The target is an acidic leucine-rich nuclear phosphoprotein 32 family member from Bilateria, possibly a single domain of it: MENKPMLRLSALISCLKVTELVLDNCKSSNGEIEGLNDSFKELEFLSMANVQLTSLAKLPTLSKLRKLELSDNIISGGLEVLAERCPNLTYLNLSGNKIKDLGTVEALQNLKNLKSLDLFNCEITNLEDYRDSIFDLLQQITYLDGFDQEDNEAPDSEDDDDEGKFLK

The starting design is an antibody Fv: VH: QVQLVQSGAEVKKPGASVKVSCKASGYTFTDYYLHWVRQAPGQGLEWMGRILPLVGYTKYAPRLQDRVTMTRDTSTSTVYMELSSLRSEDTAVYYCARGSMTGSGGLAYWGQGTTVTVSS VL: DVVMTQSPLSLPVTLGQPASISCKSSQSRPSRFGPDDLNWFQQRPGQSPRRLIYEASNRASGVPDRFSGSGSGTDFTLKISRVEAEDVGVYYCMQKFGKLYTFGQGTRLEIK

Predicted structure:
């Protein structure tokens, strides 16, 4: 008998005051988001790393979401949903997914507030001049894979109490 | 297979402009920079600039940036290089080139070249 | 501006003997991502350039194993272990710095 992590998520759907939700390392048998709905209106951080996610089609509207962790999934497209459902994102981690070309990433242009993007361990990083291409395509971002265009490291407020400027 | 086919030879007078085309096939045109490189008779290679066809963004060699314009037409998978205010020293073979999926530095695939002669 | 300096500019070589071409950049590449962006090209008489080496030491597809590249930082070398008649031509190094690309002056290889 397989247990679906999304059934446990359904038990959480009425928590209207939750600002941070971590669902990492849960499994989904169908590769889709289930049980997460619009009732999480105050959500500012969502993590669904390593949950075998293939599609973002069922992503609810999360208008206050600033940071989205989707690392180590099986996402290969459908990124236009992010600007529609999470328009205020400032940080997006797609590391370890199946993103392979610039045309797929073009949809992220509509995330006007996006500052930091992680695509490490995606096939797209094998493109010639990958970093130049992404910064030319997504002129709103400051950091790609943790570094800006001058190779300066992004601040990590999670591990730096001195001058941290970003929350995880 | 990756192919870059360029327009034919041009003869121009000083002060004119020239527009060379490069039609790409055999790959996803919008995913790769296309570069232009020229070679004057008996001389070495000179990088002129590049364009990212998906969005039309360009970077030009500083020595040419006032005179060179690169554009593309995604419906025909074609890049254009226009050089204005031509001088005799602009007489050269003009190449378009594209990189590979691996590595940086580019220029793995080359067009056949277009001879531009500027003479009075 | 970055300058790429090749030596020698003219390289007469006896058929079957080794050849070595140097390329030095005026400054080091400051990126922490990926290997050096140093490329070597061969241009045979009357032909378009052909890439031989990318990322300083990787042979491009279809390039014979008698060609090898080495070096890092500011100093790079192209070696041909045994020169053959079809190796006649001009050899160029090229490196990317930021969004700009710079070729060396070229080295003319000839069979003496």
């Amino acid at each position: 008998m397989e247990n679906k992590p999304m059934l446990r998520l359904s038990a959480l759907i009425s928590c209207l005051k939750v600002t941070e939700l971590v669902l990492d390392n849960c499994k989904s048998s169908n590769g889709e988001i289930e049980g997460l709905n619009d009732s999480f209106k105050e959500l500012e951080f969502l993590s669904m790393a390593n949950v075998q996610l293939t599609s973002l089609a069922k992503l609810p509207t999360l208008s206050k979401l600033r940071k989205l962790e989707l690392s180590d999934n099986i996402i290969s497209g459908g990124l236009e949903v992010l600007a529609e459902r999470c328009p205020n994102l400032t940080y997006l981690n797609l590391s370890g997914n199946k993103i392979k070309d610039l045309g797929t990433v073009e949809a992220l242009q509509n995330l006007k507030n996006l500052k930091s993007l992680d695509l490490f361990n995606c096939e797209i990083t094998n493109l010639e001049d990958y970093r130049d291409s992404i910064f030319d395509l997504l002129q709103q971002i400051t950091y790609l894979d943790g570094f800006d265009q001058e190779d300066n490291e992004a601040p990590d407020s999670e591990d730096d109490d001195d001058e941290g400027k970003f929350l995880k | 297979q990756v192919q870059l086919v360029q327009s034919g030879a041009e003869v121009k007078k000083p002060g004119a402009s020239v527009k060379v085309s490069c039609k790409a096939s055999g790959y996803t045109f919008t995913d790769y920079y296309l570069h232009w490189v020229r070679q004057a008779p008996g001389q070495g290679l000179e990088w002129m600039g590049r364009i990212l066809p998906l969005v039309g963004y360009t970077k030009y060699a500083p020595r040419l940036q006032d005179r060179v314009t690169m554009t593309r037409d995604t419906s025909t998978s074609t890049v254009y290089m226009e050089l204005s205010s031509l001088r005799s020293e602009d007489t050269a073979v003009y190449y378009c080139a594209r990189g590979s999926m691996t590595g940086s530095g580019g220029l793995a695939y080359w067009g056949q070249g277009t001879t531009v002669t500027v003479s009075s | 501006d970055v300058v790429m300096t090749q030596s020698p500019l003219s390289l007469p070589v006896t058929l079957g003997q080794p050849a070595s071409i140097s390329c030095k950049s005026s400054q080091s590449r400051p990126s922490r991502f990926g290997p050096d962006d140093l490329n070597w090209f061969q241009q045979r008489p009357g032909q378009s350039p052909r890439r031989l080496i990318y990322e300083a030491s990787n042979r491009a597809s279809g390039v014979p194993d008698r060609f090898s590249g080495s070096g890092s930082g500011t100093d790079f070398t192209l070696k041909i272990s045994r020169v053959e008649a079809e190796d006649v031509g001009v050899y160029y190094c090229m490196q990317k710095f930021g969004k700009l690309y710079t070729f060396g002056q070229g080295t003319r290889l000839e069979i003496k």

The site is a strongly acidic surface of helices and loops. Target residues Glu128, Asp129, Asp132 and Asp136 run through it, while Leu102, Leu127, Leu137 and Phe147 offer nonpolar patches. Binder residues are marked VH or VL, and numbering is sequential along each chain. Every structure and outcome here reflects a computed view of the interface, not a laboratory measurement.

Trial 1 is VL K99H. Next to the starting design, this variant is predicted to bind the target worse. VL Lys99, in CDR-L3, rests against target Asp132 and forms a salt bridge with Asp136, whereas the histidine cannot be placed reliably. Histidine is shorter and mostly neutral, so it probably cannot replace that charge pairing. The start remains the working design.

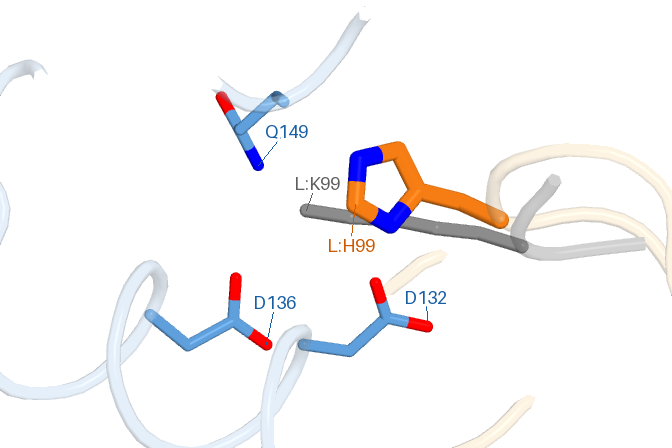
VL K99H is shown with the old side chain in gray, the new one in orange, and target Asp132, Asp136 and Gln149 in blue. Each close-up shows one of several predicted models, with close polar atoms joined by dashes; the text follows the consensus of the predictions, so the two can differ.

Trial 2 is VH S100G, and its computed outcome for engagement of the target is an improvement. Serine and glycine alike only graze target Glu128 from this CDR-H3 position, so the local contacts do not explain the gain. Glycine may let the loop adopt a more comfortable backbone shape. Elsewhere, VL Arg32 now lies against target Asp151. The mutation is carried forward.

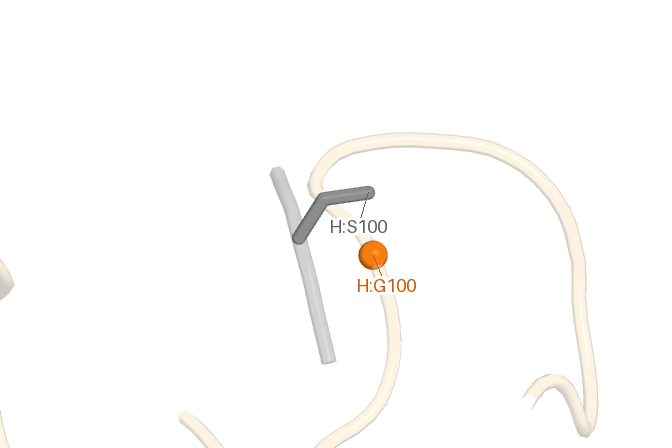
VH S100G is shown, with no target residue close enough to be drawn.

Trial 3, VH D31R, is expected to leave the binder far less able to bind the target. VH Asp31, in CDR-H1, sits near the like charge of target Asp101, but it also hydrogen-bonds to the backbone of target Leu102 and touches Leu127. The arginine has no dependable modelled position. A short hydrogen-bond acceptor may be worth more here than relief of the charge repulsion. The working design keeps aspartate.

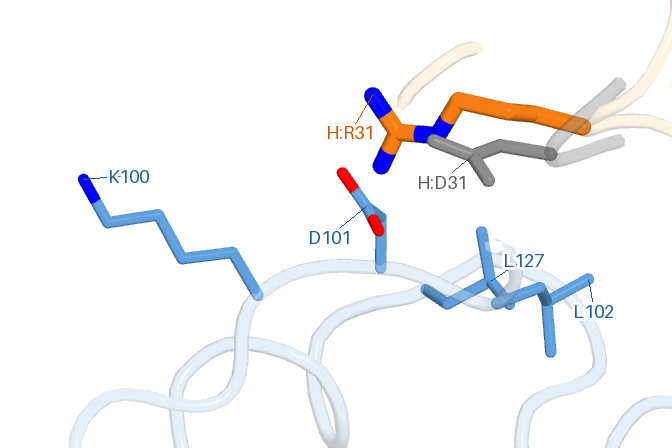
VH D31R is shown with target Lys100, Asp101, Leu102 and Leu127.

Trial 4 is VL K96Y, in which the modelled interaction with the target is greatly weakened. VL Lys96, in CDR-L3, forms salt bridges with target Asp129 and Asp132. Where the tyrosine would sit is uncertain, but a bulky neutral ring is presumably a poor substitute for a flexible cation among carboxylates. The mutation is dropped.

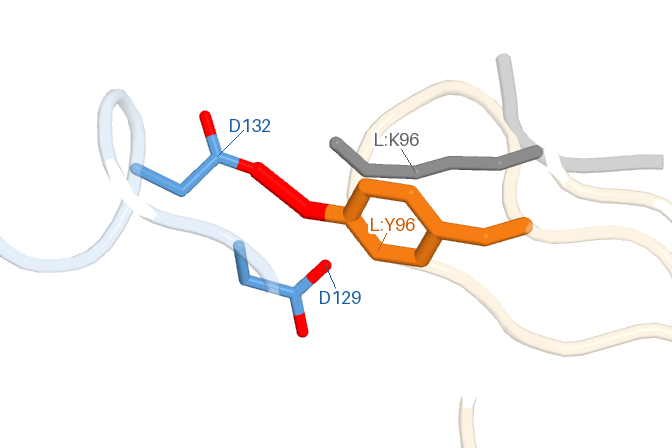
VL K96Y is shown with target Asp129 and Asp132.

Trial 5 is VL L38F. Next to the working design, this variant is predicted to bind about equally well. Neither leucine nor phenylalanine makes lasting contact with the target from this CDR-L1 position, which may be why the larger ring makes little difference. Leucine stays.

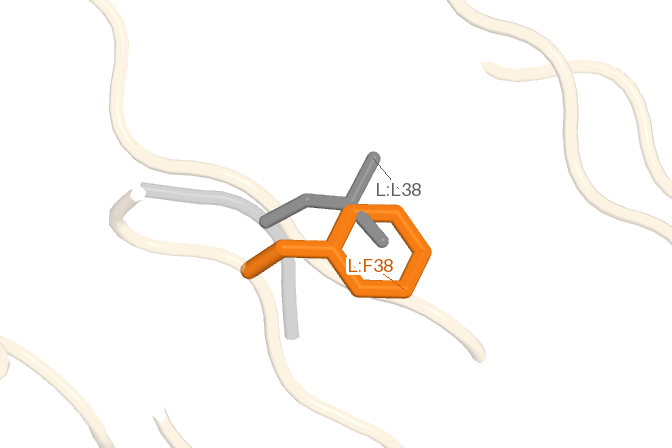
VL L38F is shown, with no target residue near enough to appear.

Trial 6 is VH L54I, and the computed outcome is a large improvement in engagement. In the working design, VH Leu54 of CDR-H2 lies against target Leu102 and Leu137, while isoleucine meets Leu102 and Glu106. Neighbouring VH Val55 picks up contact with target Leu137, and the backbones of VH Gly100 and Gly106 gain hydrogen bonds to target Glu128.

The side chain stays nonpolar and the same size, but branches closer to the backbone. That shape may seat the loop better on the leucine patch and help CDR-H3 settle too. The mutation joins the working design.

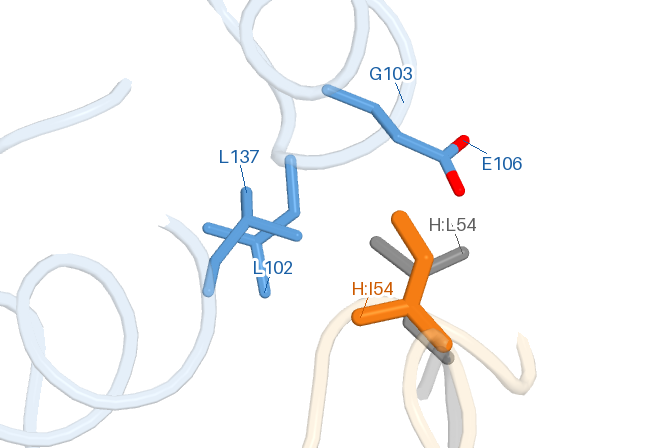
VH L54I is shown with target Leu102, Gly103, Glu106 and Leu137.

Trial 7, VH Y33H, is expected to leave the binder less able to bind. VH Tyr33, in CDR-H1, lies across target Asp129, Asp132 and Ser133, hydrogen-bonding to the backbones of Asp132 and Ser133 and also to Asp136. Histidine keeps the Asp136 bond and still touches Asp132 and Ser133, but loses the backbone bonds and the Asp129 contact. The smaller ring probably lacks the reach, and added contact between VL Lys99 and target Asp132 does not appear to compensate. Tyrosine is retained.

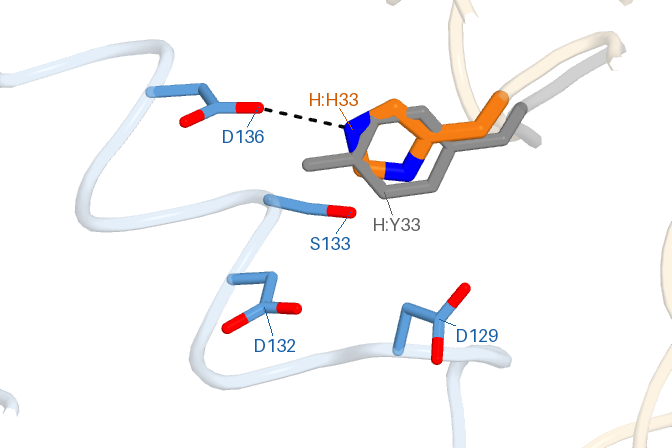
VH Y33H is shown with target Asp129, Asp132, Ser133 and Asp136.

Trial 8 is VH V55N, in which the predicted interaction is strengthened. VH Val55, in CDR-H2, only leans on target Leu137. Asparagine keeps that contact and adds a hydrogen bond to the backbone of target Asp136, which a valine side chain cannot make and which plausibly contributes to the gain. Elsewhere, VL Ser31 gains a hydrogen bond to target Asp151, while VH Arg50 and Leu52 lose their packing against target Asp132 and Leu102, respectively. The mutation is kept.

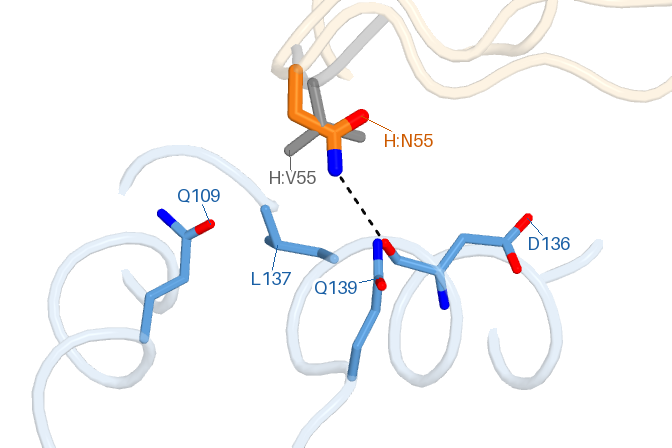
VH V55N is shown with target Gln109, Asp136, Leu137 and Gln139.

Trial 9 is VH M101D. Compared with the working design, this variant is predicted to bind better. VH Met101, in CDR-H3, only brushes target Asn126, whereas the aspartate's backbone hydrogen-bonds to the backbone of target Glu128. The backbones of VH Gly103 and Gly105 also gain bonds to target Asp129, although VL Ser31 loses its bond to target Asp151.

The new bonds all use the binder's main chain, so the benefit of adding an acid near an acidic surface probably comes through loop shape. The working design takes on the mutation.

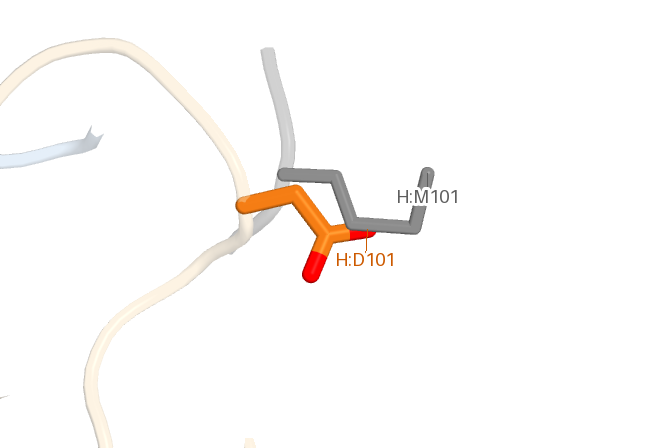
VH M101D is shown, with no target residue within drawing distance.

Trial 10 is VH L52Y, and the computed outcome is a large loss of engagement. VH Leu52, in CDR-H2, now fits against target Ser133 and Asp136, and the tyrosine cannot be positioned with confidence. The ring may be too large for that space, though no new contacts are available to confirm this. Leucine remains.

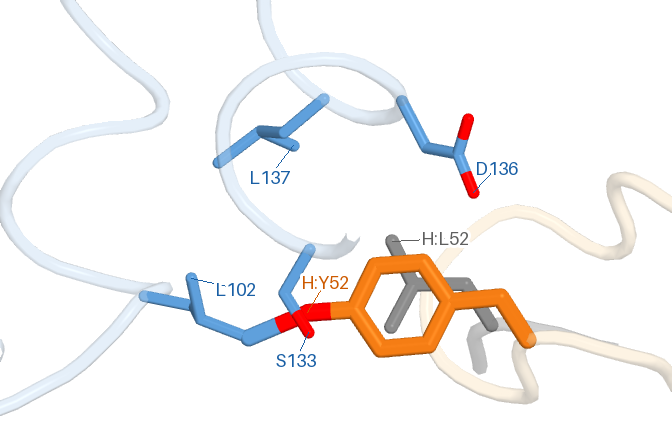
VH L52Y is shown with target Leu102, Ser133, Asp136 and Leu137.

Trial 11, VH R50D, is expected to reduce the binder's ability to bind the target. VH Arg50, in CDR-H2, forms salt bridges with target Asp129, Asp132 and Asp136. Aspartate holds no persistent contact, as might be expected of a short acid facing other acids.

VH Lys59 gains a salt bridge to target Asp136 and VL Lys99 a hydrogen bond to target Gln149. However, VH Tyr32 leaves target Leu127, and VH Asp101 and Gly105 lose their backbone bonds to the target. The mutation is set aside.

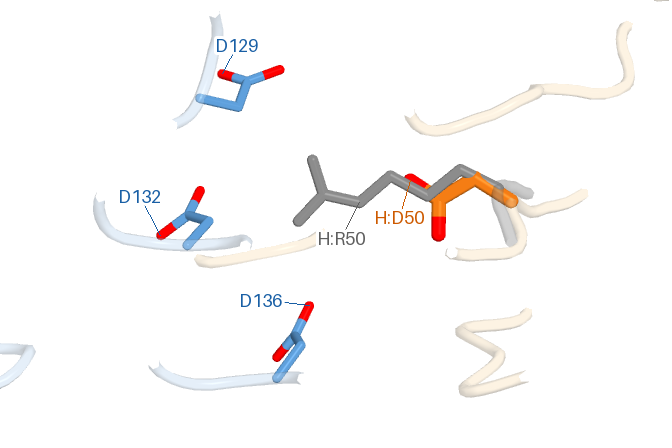
VH R50D is shown with target Asp129, Asp132 and Asp136.

Trial 12 is VL Y101G, in which the modelled interaction is weakened. VL Tyr101, in CDR-L3, hydrogen-bonds to target Asp129, and glycine makes no stable contact in its place. The backbone bond between VH Asp101 and target Glu128 also disappears, suggesting that the ring may help support CDR-H3. The working design is unchanged.

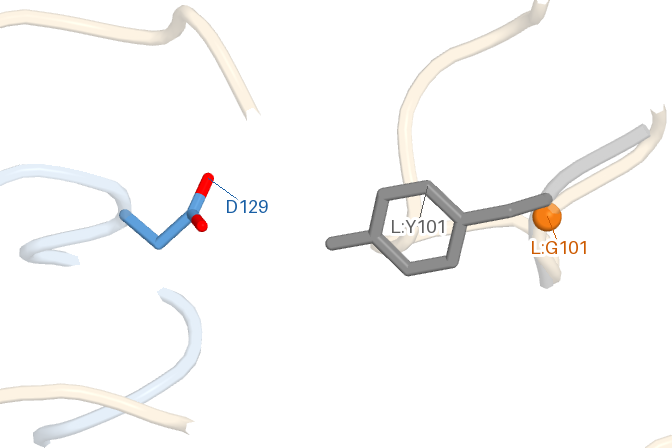
VL Y101G is shown with target Asp129.

Trial 13 repeats VH D31R on the current working design, and the variant is again predicted to bind far worse. This time arginine is placed against target Asp101, but without a salt bridge, and it lacks the aspartate's bond to the target Leu102 backbone and its contact with Leu127. VH Leu52, Asp101 and Thr102 lose contacts with target Ser133, Glu128 and Asn126, respectively, while VL Lys96 and Lys99 gain packing against target Asp129 and Asp132.

Target Leu102 lies at the start of a helix, where exposed backbone amides often suit a carboxylate. Arginine's inability to accept such a bond could underlie both results. Aspartate stays.

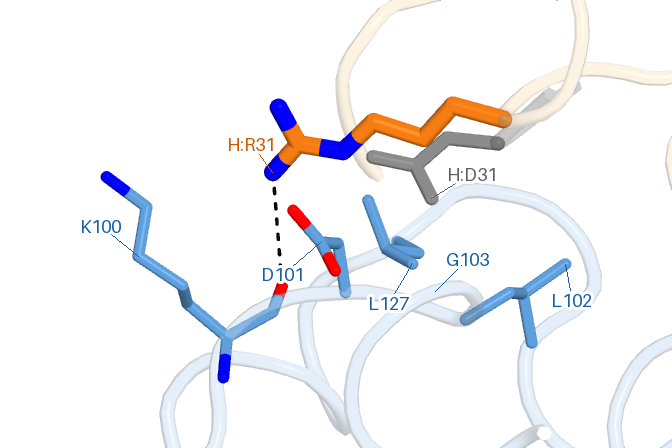
VH D31R is shown with target Lys100, Asp101, Leu102, Gly103 and Leu127.

Trial 14 is VH G99K, and the computed outcome for engagement is essentially no change. VH Gly99, in CDR-H3, scarcely reaches target Glu128, while lysine lies against Glu128 and Asp129 and forms salt bridges with them. In exchange, VH Gly100 and Asp101 lose their backbone bonds to target Glu128, and VH Tyr32 loses contact with target Leu127. The gains and losses appear to cancel, and the mutation is not carried forward.

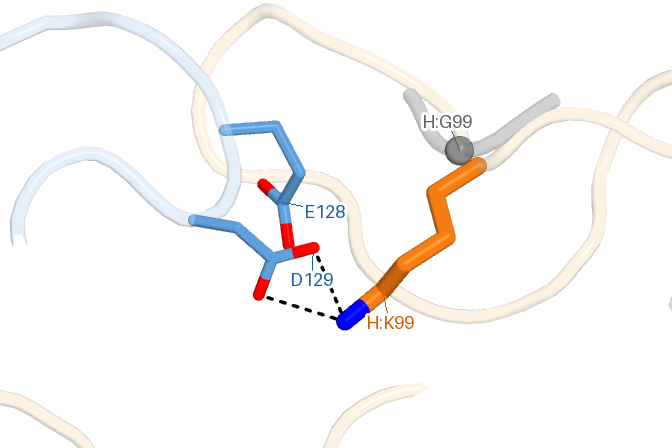
VH G99K is shown with target Glu128 and Asp129.

The best design of the series carries VH L54I/V55N/S100G/M101D with VL unchanged. Its interface is modelled with confidence, and it is predicted to bind far better than the start: VH: QVQLVQSGAEVKKPGASVKVSCKASGYTFTDYYLHWVRQAPGQGLEWMGRILPINGYTKYAPRLQDRVTMTRDTSTSTVYMELSSLRSEDTAVYYCARGGDTGSGGLAYWGQGTTVTVSS VL: DVVMTQSPLSLPVTLGQPASISCKSSQSRPSRFGPDDLNWFQQRPGQSPRRLIYEASNRASGVPDRFSGSGSGTDFTLKISRVEAEDVGVYYCMQKFGKLYTFGQGTRLEIK

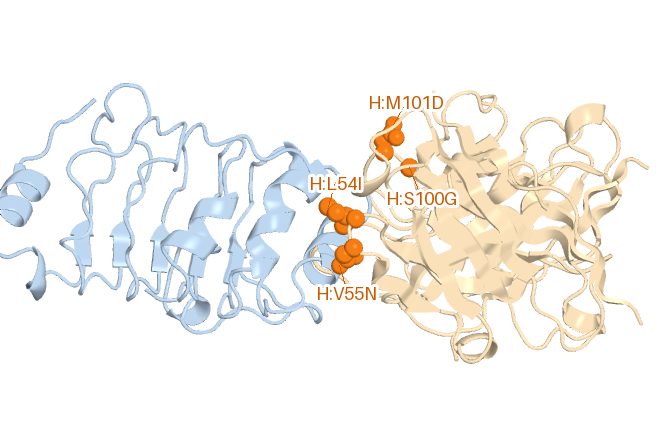
The whole final complex is shown with the target in pale blue, the binder in pale orange, and the side chains that differ from the start as orange spheres.

Against this target, the predictions favor long, positively charged side chains at VH 50, VL 96 and VL 99, facing the cluster of target Asp129, Asp132 and Asp136. Tyrosines at VH 33 and VL 101 supply hydrogen bonds to the same stretch. In CDR-H2, the preferred residues are leucine at VH 52, isoleucine at VH 54 against the target's leucines, and asparagine at VH 55 to reach the target backbone. In CDR-H3, glycine at VH 100 and aspartate at VH 101 go with a loop whose main chain bonds to target Glu128 and Asp129. VL Arg32 and Phe33 cover target Phe147 and Asp151, although no trial tests them.

The predictions argue against removing the cations that face the aspartate cluster, shrinking those tyrosines, or putting a large ring at VH 52. They also give no general reward for extra positive charge: lysine at VH 99 brings no net gain, and at VH 31 an aspartate that bonds to the target backbone is strongly favored over arginine.